# Side-chain changes in a nanobody modelled against a HEPN domain

A binder for this site must accommodate two kinds of chemistry on one largely helical surface. Lysines and acidic residues lie among tyrosines and aliphatic side chains, so covering the nonpolar parts risks burying a charge without a partner. The target is a HEPN domain-containing protein from Aquificota, and the binder is a 119-residue nanobody (VHH).

Target sequence: MSKGFLKTAEQLYELGKKSRGEKSEFAFRSAISRAYYGVLWYIRDFYKLRESEDLHKIVLKQIDKKHGLLVKKLFLELKYARVDADYKKKNLKDIKLIDKNTAGYYIKLANALIKYIERGL

Starting nanobody: EVQLVESGGGLVQPGGSLRLSCAASGFDFDEYLMSWVRQAPGKGLEWVSYISPLGILINYADSVKGRFTISRDNSKNTLYLQMNSLRAEDTASYYCARDSDDDGGLDVWGQGTLVTVSS

Predicted structure:
């Protein structure tokens, strides 16, 4: 499940680069959202955490317990990038568009977080 | 016990500058996206800017872009708004607000600090 989300995130990123205007921006927002969920599901599976309605908080608690402060803060950055991608444009007008560089950064962050989790950092 | 307290407001001439501060207490400030919101006299709320925990994600309303700079110092639990090239339309009460954990709403608000831009 985690690898499927991350692969979808990369495919949406490539779509965003090949697209223009609203389609491009939507693809980049979707890529960030899928990258976050890819990390979320990876951590769930890695620690064999229970599934519940509040998986976001369960995963954050696990990171807080098992990992250092930097890993926790990078996870929070990706989480808020997902909130931005999914909600902020809907709720706020005149917000900066999510472009190639921003989406690319968060996809790289998602992949780095998975490596940090695997290495016990 | 969760509190946000803004300071730094005052009277300034057009073209002037002010720096607002927001002192946070009672929660882990460095875990939250933080926002500035303003309300002009007799008007509705207008979002101004927000900044993510590490400052990687920063956004501004078009009306202030290029003139205002949001920043934070997590070691001091303090959010800042540097306001340059102030205009009469920037006159408002400025509020510091904490983003919620989930849907992008604002769940904790300060009491605000008044900025008046007038000749």
């Amino acid at each position: 499940m985690s690898k499927g989300f991350l692969k979808t995130a990369e495919q949406l990123y490539e779509l965003g680069k090949k697209s223009r205007g609203e389609k491009s921006e939507f693809a980049f927002r979707s890529a960030i959202s899928r990258a976050y969920y890819g990390v979320l599901w990876y951590i769930r599976d890695f620690y064999k955490l229970r599934e519940s309605e509040d998986l976001h908080k369960i995963v954050l608690k696990q990171i807080d317990k098992k990992h250092g402060l930097l890993v926790k803060k990078l996870f929070l950055e990706l989480k808020y990038a997902r909130v931005d991608a999914d909600y902020k444009k809907k709720n706020l007008k005149d917000i900066k568009l999510i472009d190639k560089n921003t989406a690319g950064y968060y996809i790289k962050l998602a992949n780095a977080l998975i490596k940090y989790i695997e290495r016990g950092l | 016990e969760v509190q946000l307290v803004e300071s730094g407001g005052g009277l300034v001439q057009p073209g002037g500058s002010l720096r607002l501060s927001c002192a946070a207490s009672g929660f882990d400030f460095d875990e939250y996206l933080m926002s500035w919101v303003r309300q002009a006299p007799g008007k509705g709320l207008e979002w101004v800017s927000y900044i993510s925990p590490l400052g990687i994600l920063i956004n501004y309303a078009d009306s202030v872009k290029g003139r205002f700079t949001i920043s934070r110092d997590n070691s001091k639990n303090t959010l800042y708004l540097q306001m340059n090239s102030l205009r009469a339309e920037d006159t408002a009460s400025y509020y510091c607000a904490r983003d919620s954990d989930d849907d992008g709403g604002l769940d904790v608000w300060g009491q605000g600090t008044l900025v008046t831009v007038s000749s």

All structures and effects reported here are computed predictions, not measurements. Numbering is sequential along each chain and follows no antibody scheme. Every change is made in the binder, and each candidate is compared with the parent, the best design so far.

In the starting model, CDR1 residues D30 and E31 form salt bridges with target K73 and K72. CDR2 lies across target E77, Y80 and D84, while the acidic CDR3 reaches target K79 and K88.

## 1. L33A+I56V+D99T+D101G

Modelling of L33A+I56V+D99T+D101G against the target places it above the parent. Binder A33 still touches target Y80, and V56 adds target Y106 to its contacts with E77 and Y105. In CDR3, T99 and G101 trade salt bridges with target K88 and K79 for backbone hydrogen bonds to target Y80.

The pose shifts: binder D102 takes over K79, and binder N59 replaces Y50 as the hydrogen-bond partner of target D84. Smaller, uncharged side chains may let the loops settle around Y80, although no change can be credited alone. This candidate becomes the parent.

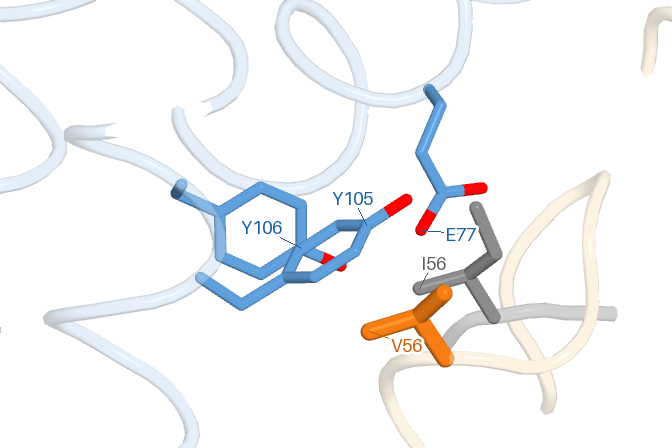
I56V beside target E77, Y105 and Y106, with the old side chain gray, the new one orange and target residues blue. These views use one predicted model apiece and draw its polar contacts as dashes; a bond that most other predictions lack is treated as absent in the text.

## 2. L57Y

L57Y is predicted to hurt binding severely. In the parent, this CDR2 leucine rests against target A81, D84 and Y106. The tyrosine variant has no reliable pose, so its contacts are unknown, but a rigid ring may fit this space poorly. The parent is retained.

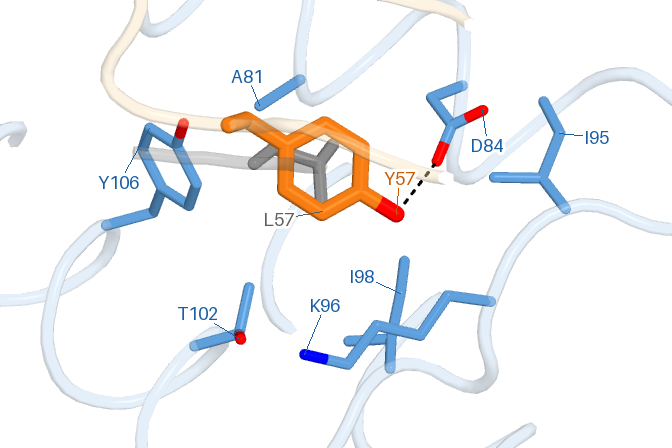
L57Y with target residues including A81, D84 and Y106.

## 3. L54H

In silico, the affinity of the L54H variant is roughly on par with the parent. Histidine keeps this CDR2 position's packing and backbone hydrogen bond with target E77 and also reaches target K73. Binder D30, however, loses its salt bridge to K73. Gains and losses may cancel, and the change is not adopted.

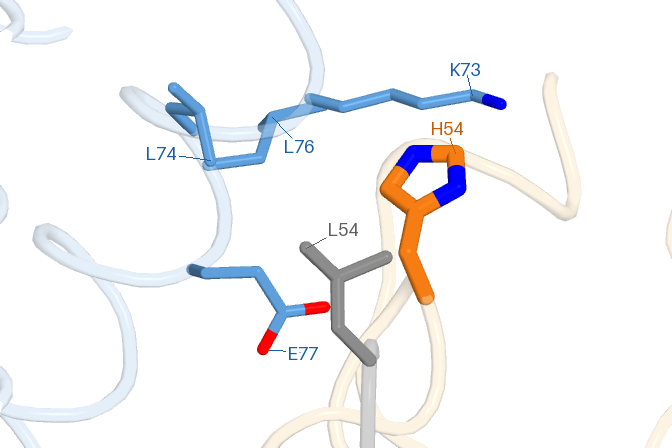
L54H with target K73, L74, L76 and E77.

## 4. A33S+Y50M+S52D+L57E

A33S+Y50M+S52D+L57E produces much weaker predicted binding. In the parent, binder A33 touches target Y80, Y50 touches target K88, S52 hydrogen-bonds to target E77, and L57 lies against target D84. The candidate cannot be placed with confidence. New carboxylates near E77 and D84 could repel them, but the combination isolates no cause. The parent stands.

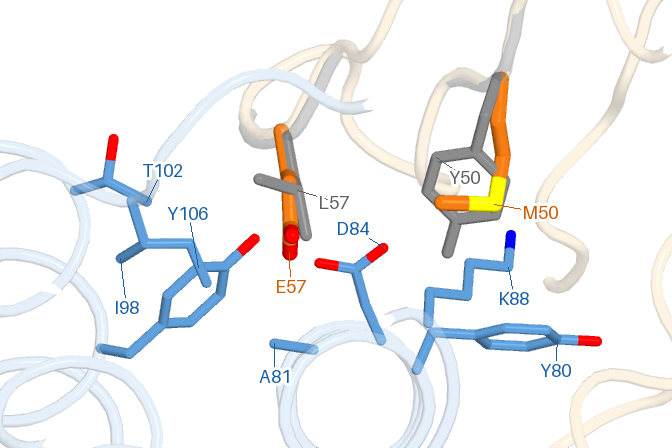
L57E and Y50M, laid onto the earlier design's pose, with target residues including Y80, A81, D84 and K88.

## 5. V56S

Against the target, the V56S form is predicted to perform worse than the parent. Binder V56 offers a small nonpolar surface to target E77, Y105 and Y106. Serine yields no dependable pose, and it plausibly supplies too little hydrocarbon for the tyrosine rings. Valine stays.

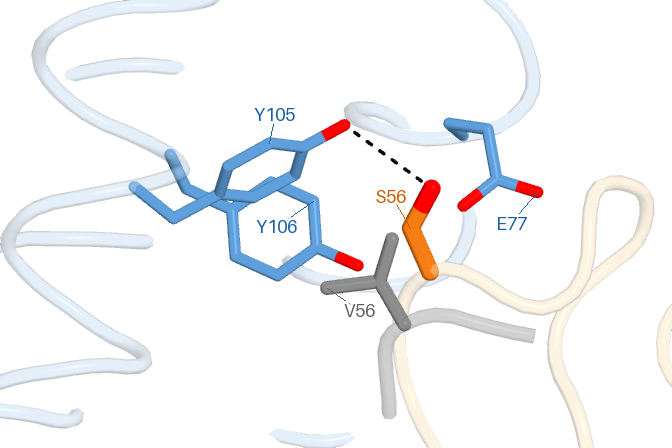
V56S with target E77, Y105 and Y106.

## 6. D30S+N59S+G101N

The calculation places D30S+N59S+G101N below the parent. Binder S30 replaces the salt bridge to target K73 with a hydrogen bond. S59 touches target K96 but lacks the asparagine's hydrogen bond to target D84. N101 packs against target Y80 and adds a backbone bond to target K79, while binder D102 switches from K79 to target K57. The losses at positions 30 and 59 may outweigh the additions, though their effects cannot be separated. Nothing is carried forward.

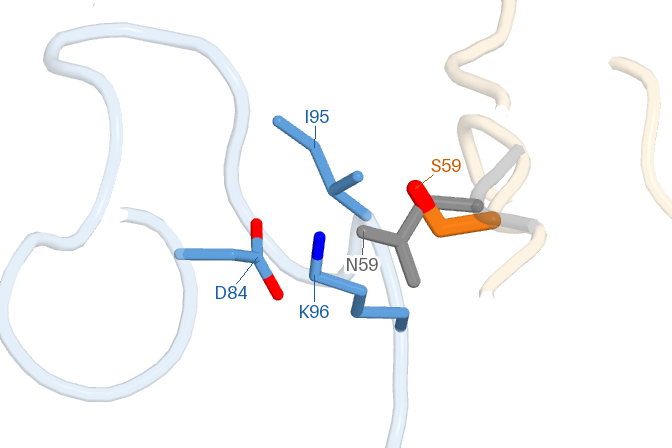
N59S with target D84, I95 and K96.

## 7. G101R

G101R appears to help binding in the model. Glycine at this CDR3 position offers only a backbone hydrogen bond to target Y80. Arginine keeps it, adds one to target K79, and lies against target L76 and Y80. Binder D102 also gains a salt bridge to target K57, and binder Y50 touches target K89. Arginine forms no salt bridge itself, so the benefit may come from its long side chain covering nonpolar surface. This candidate becomes the parent.

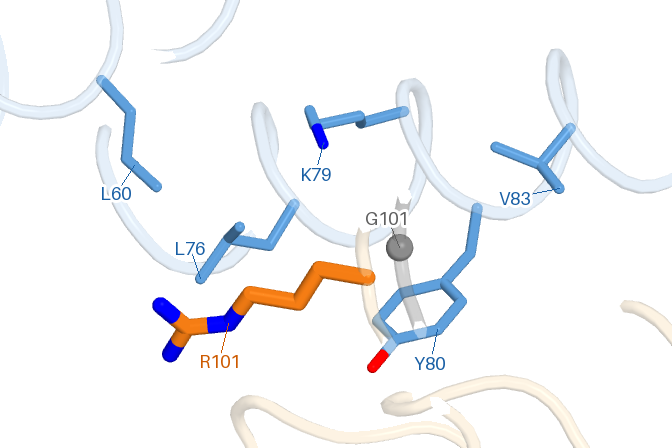
G101R with target L60, L76, K79, Y80 and V83.

## 8. S52T+S100T+R101G

The computed affinity of S52T+S100T+R101G improves over the parent. Binder T52 preserves the hydrogen bond to target E77 and, with its extra methyl group, also packs against target Y80 and A81. T100, like the serine before it, only grazes the target, and G101 gives up the arginine's close contacts. Elsewhere, binder Y50 gains a hydrogen bond to the backbone of target Y80, and binder L57 gains a backbone bond to target Y106.

A closer CDR2 fit may more than repay the loss of arginine, but no change is tested alone against this parent. All three are carried forward.

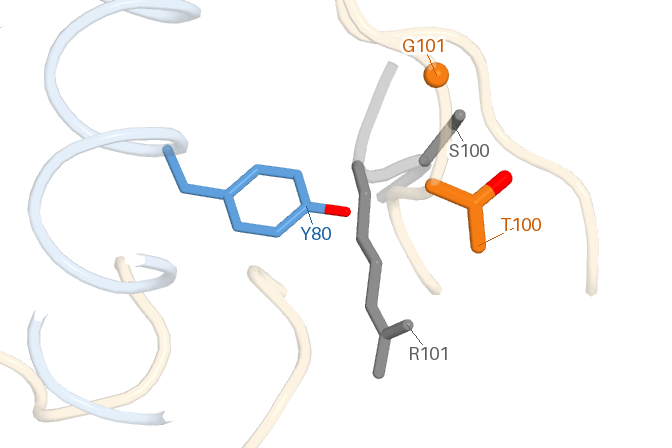
R101G and S100T near target Y80, with the old binder laid onto the new pose.

## 9. E31L+Y50F+L57H+N59L

The predicted result of E31L+Y50F+L57H+N59L is far weaker binding. Binder L31 spreads over target L69, K72, K73 and L76 but forfeits the salt bridge to K72. F50 lacks the hydroxyl that bonds to the backbone of target Y80. L59 cannot hydrogen-bond to target D84; H57 does so instead, but loses contact with target A81 and T102. The added nonpolar contact apparently fails to replace the lost interactions, and the parent is kept.

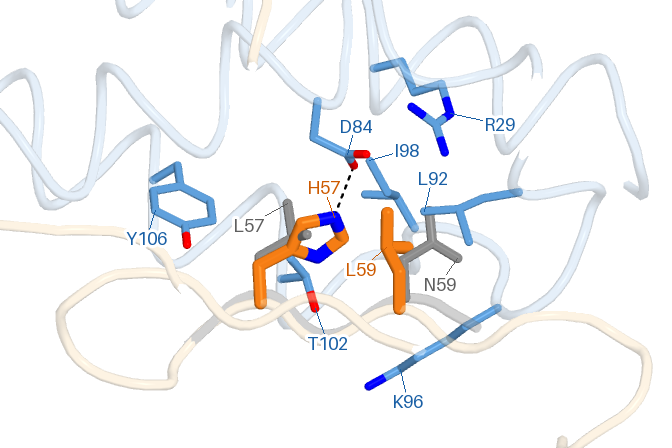
L57H and N59L with target residues including D84, L92, I98 and Y106.

## 10. L54H

On the current parent, the L54H form performs far worse in the prediction. As in candidate 3, histidine keeps the interactions with target E77 and reaches target K73. The only contact lost is between binder N59 and target K96, which hardly explains so large a drop. A change that looks neutral in one background need not be neutral in another. Leucine stays.

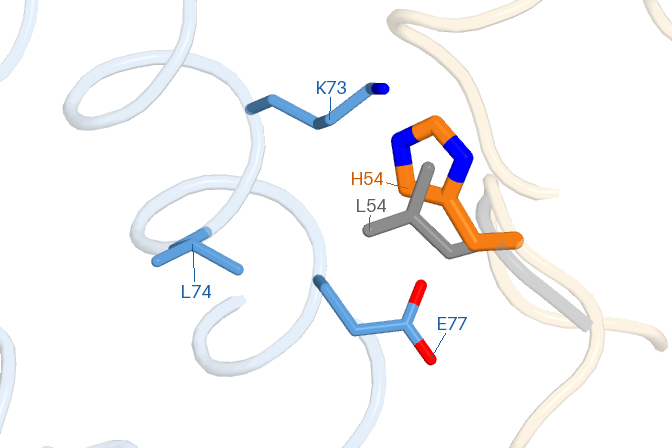
L54H with target K73, L74 and E77.

## 11. N59F

Modelling puts N59F far below the parent. Binder N59, at the end of CDR2, hydrogen-bonds to target D84 and touches target K96. No trustworthy pose emerges with phenylalanine, whose bulky ring cannot donate that bond and may crowd the carboxylate. The change is discarded.

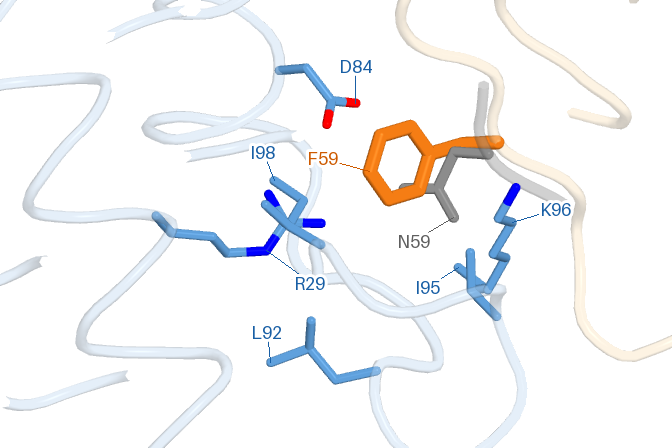
N59F with target residues including D84, L92, I95 and K96.

## 12. L57I

L57I seems, by computation, to hurt binding greatly. Isoleucine touches the same target residues as leucine (A81, D84, T102 and Y106), but the backbone hydrogen bond to Y106 disappears. Branching next to the main chain may disturb the local fit, suggesting that shape matters here even at constant size. The parent is unchanged.

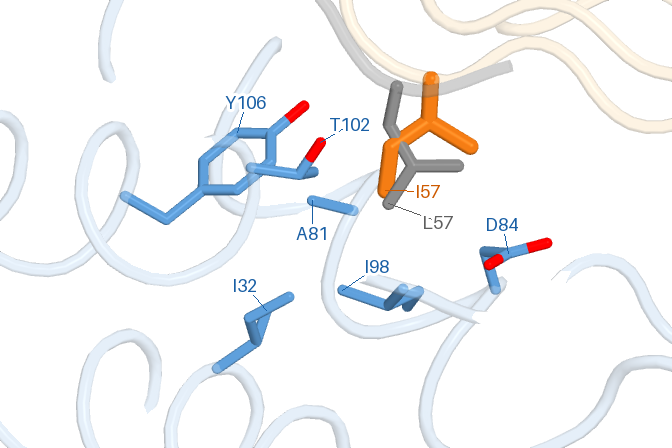
L57I with target residues including A81, D84, T102 and Y106.

## 13. G104T

In silico, the affinity of G104T declines relative to the parent. This CDR3 glycine only brushes target V83, whereas threonine packs against target Y87. Nearby, binder D102 loses its contact with target H56 and its backbone hydrogen bond to target R82. Glycine may permit a loop shape that positions D102, and it is retained.

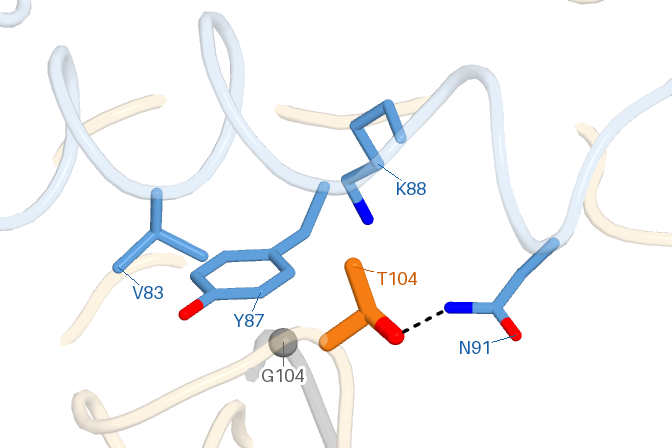
G104T with target V83, Y87, K88 and N91.

## 14. Y50F+L57F+N59K

Y50F+L57F+N59K gives much weaker modelled binding. Binder K59 forms a salt bridge with target D84, but F50 loses the hydrogen bond to the backbone of target Y80, and F57 loses target A81 and Y106. Binder V56 also parts from Y106, and binder D102 from target H56 and K79. The new charge pair does not appear to offset these losses, so the parent stands.

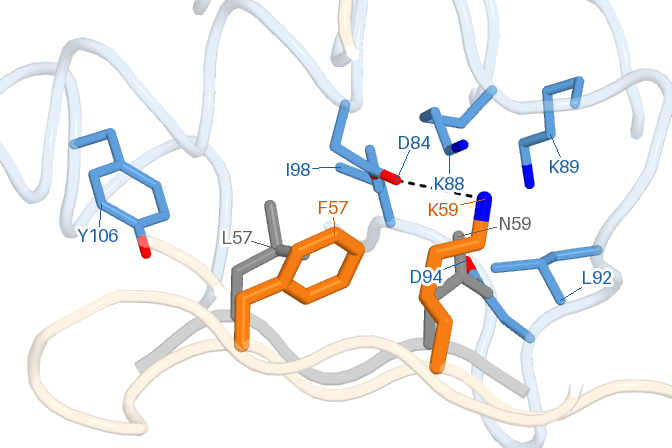
L57F and N59K with target residues including D84, I98 and Y106.

## 15. P53F+D102Y+D103S

Against the target, P53F+D102Y+D103S is expected to perform far worse than the parent. Binder P53 normally rests on target E77 and Y80, and D103 on target Y87. Binder D102 pairs with target K79, despite lying near the like charge of target D54. The variant's pose is too uncertain to interpret. Losing proline's rigidity or the K79 salt bridge could each contribute, and none of the changes is kept.

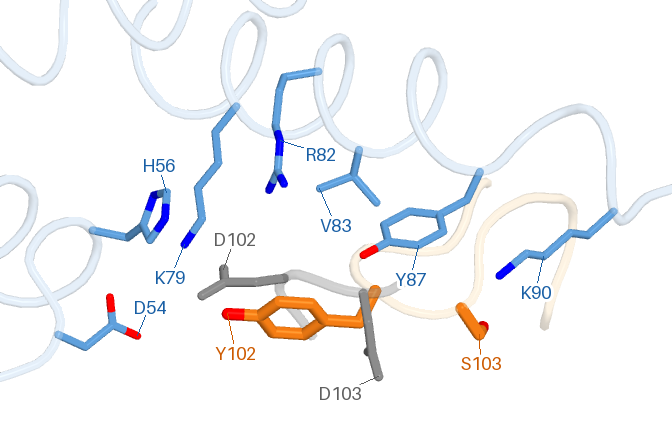
D102Y and D103S with target residues including D54, H56, K79, R82 and Y87.

## 16. L57M

The prediction ranks L57M below the parent. Methionine keeps leucine's contacts, including the backbone hydrogen bond to target Y106, and extends to target I98. In CDR3, however, binder T99 loses its backbone bond to target Y80. The flexible chain may fit better than isoleucine while still altering how the binder sits. Leucine is retained.

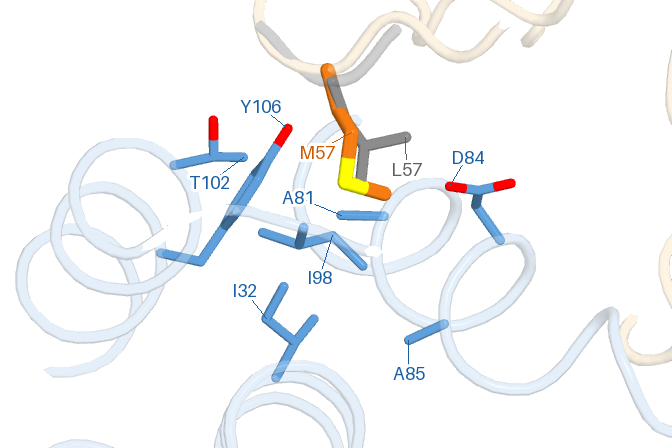
L57M with target residues including A81, D84, I98, T102 and Y106.

## Final design and site requirements

Candidate 8 is the best design overall, differing from the start by L33A+S52T+I56V+D99T+S100T+D101G. It is predicted to bind far better than the starting nanobody, with moderate confidence in the modelled interface.

Final sequence: EVQLVESGGGLVQPGGSLRLSCAASGFDFDEYAMSWVRQAPGKGLEWVSYITPLGVLINYADSVKGRFTISRDNSKNTLYLQMNSLRAEDTASYYCARTTGDDGGLDVWGQGTLVTVSS

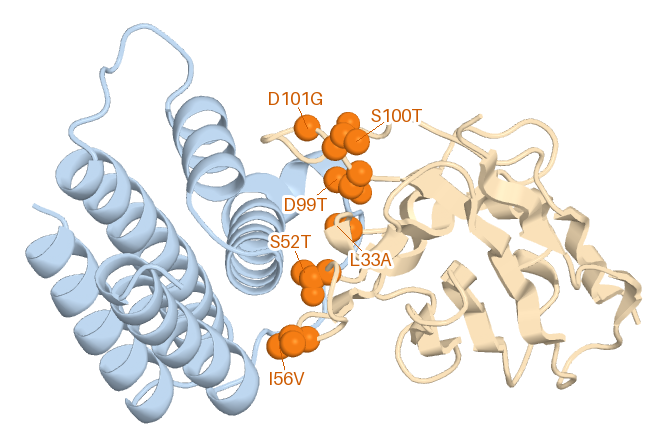
The final complex, with the target pale blue, the binder pale orange and side chains that differ from the start as orange spheres.

The predictions favor a compact binder surface along the helix bearing target E77, Y80, A81 and D84. Binder A33, T52, P53 and T99 surround Y80, with T52 also hydrogen-bonding to E77. Binder V56 and L57 supply aliphatic contact near target Y105 and Y106, and leucine outperforms tyrosine, isoleucine and methionine at position 57. Binder Y50 and N59 provide hydrogen-bond donors for the Y80 backbone and D84. Acidic binder residues D30, E31 and D102 meet target K73, K72 and K79, although support for these and for Y50 comes only from combined changes. Binder position 101 can take glycine or arginine, depending on the background.

The predictions favor keeping L54 and G104 in the binder. They argue against rings at binder positions 57 and 59, serine at 56 and, more tentatively, new acidic side chains facing target E77 and D84.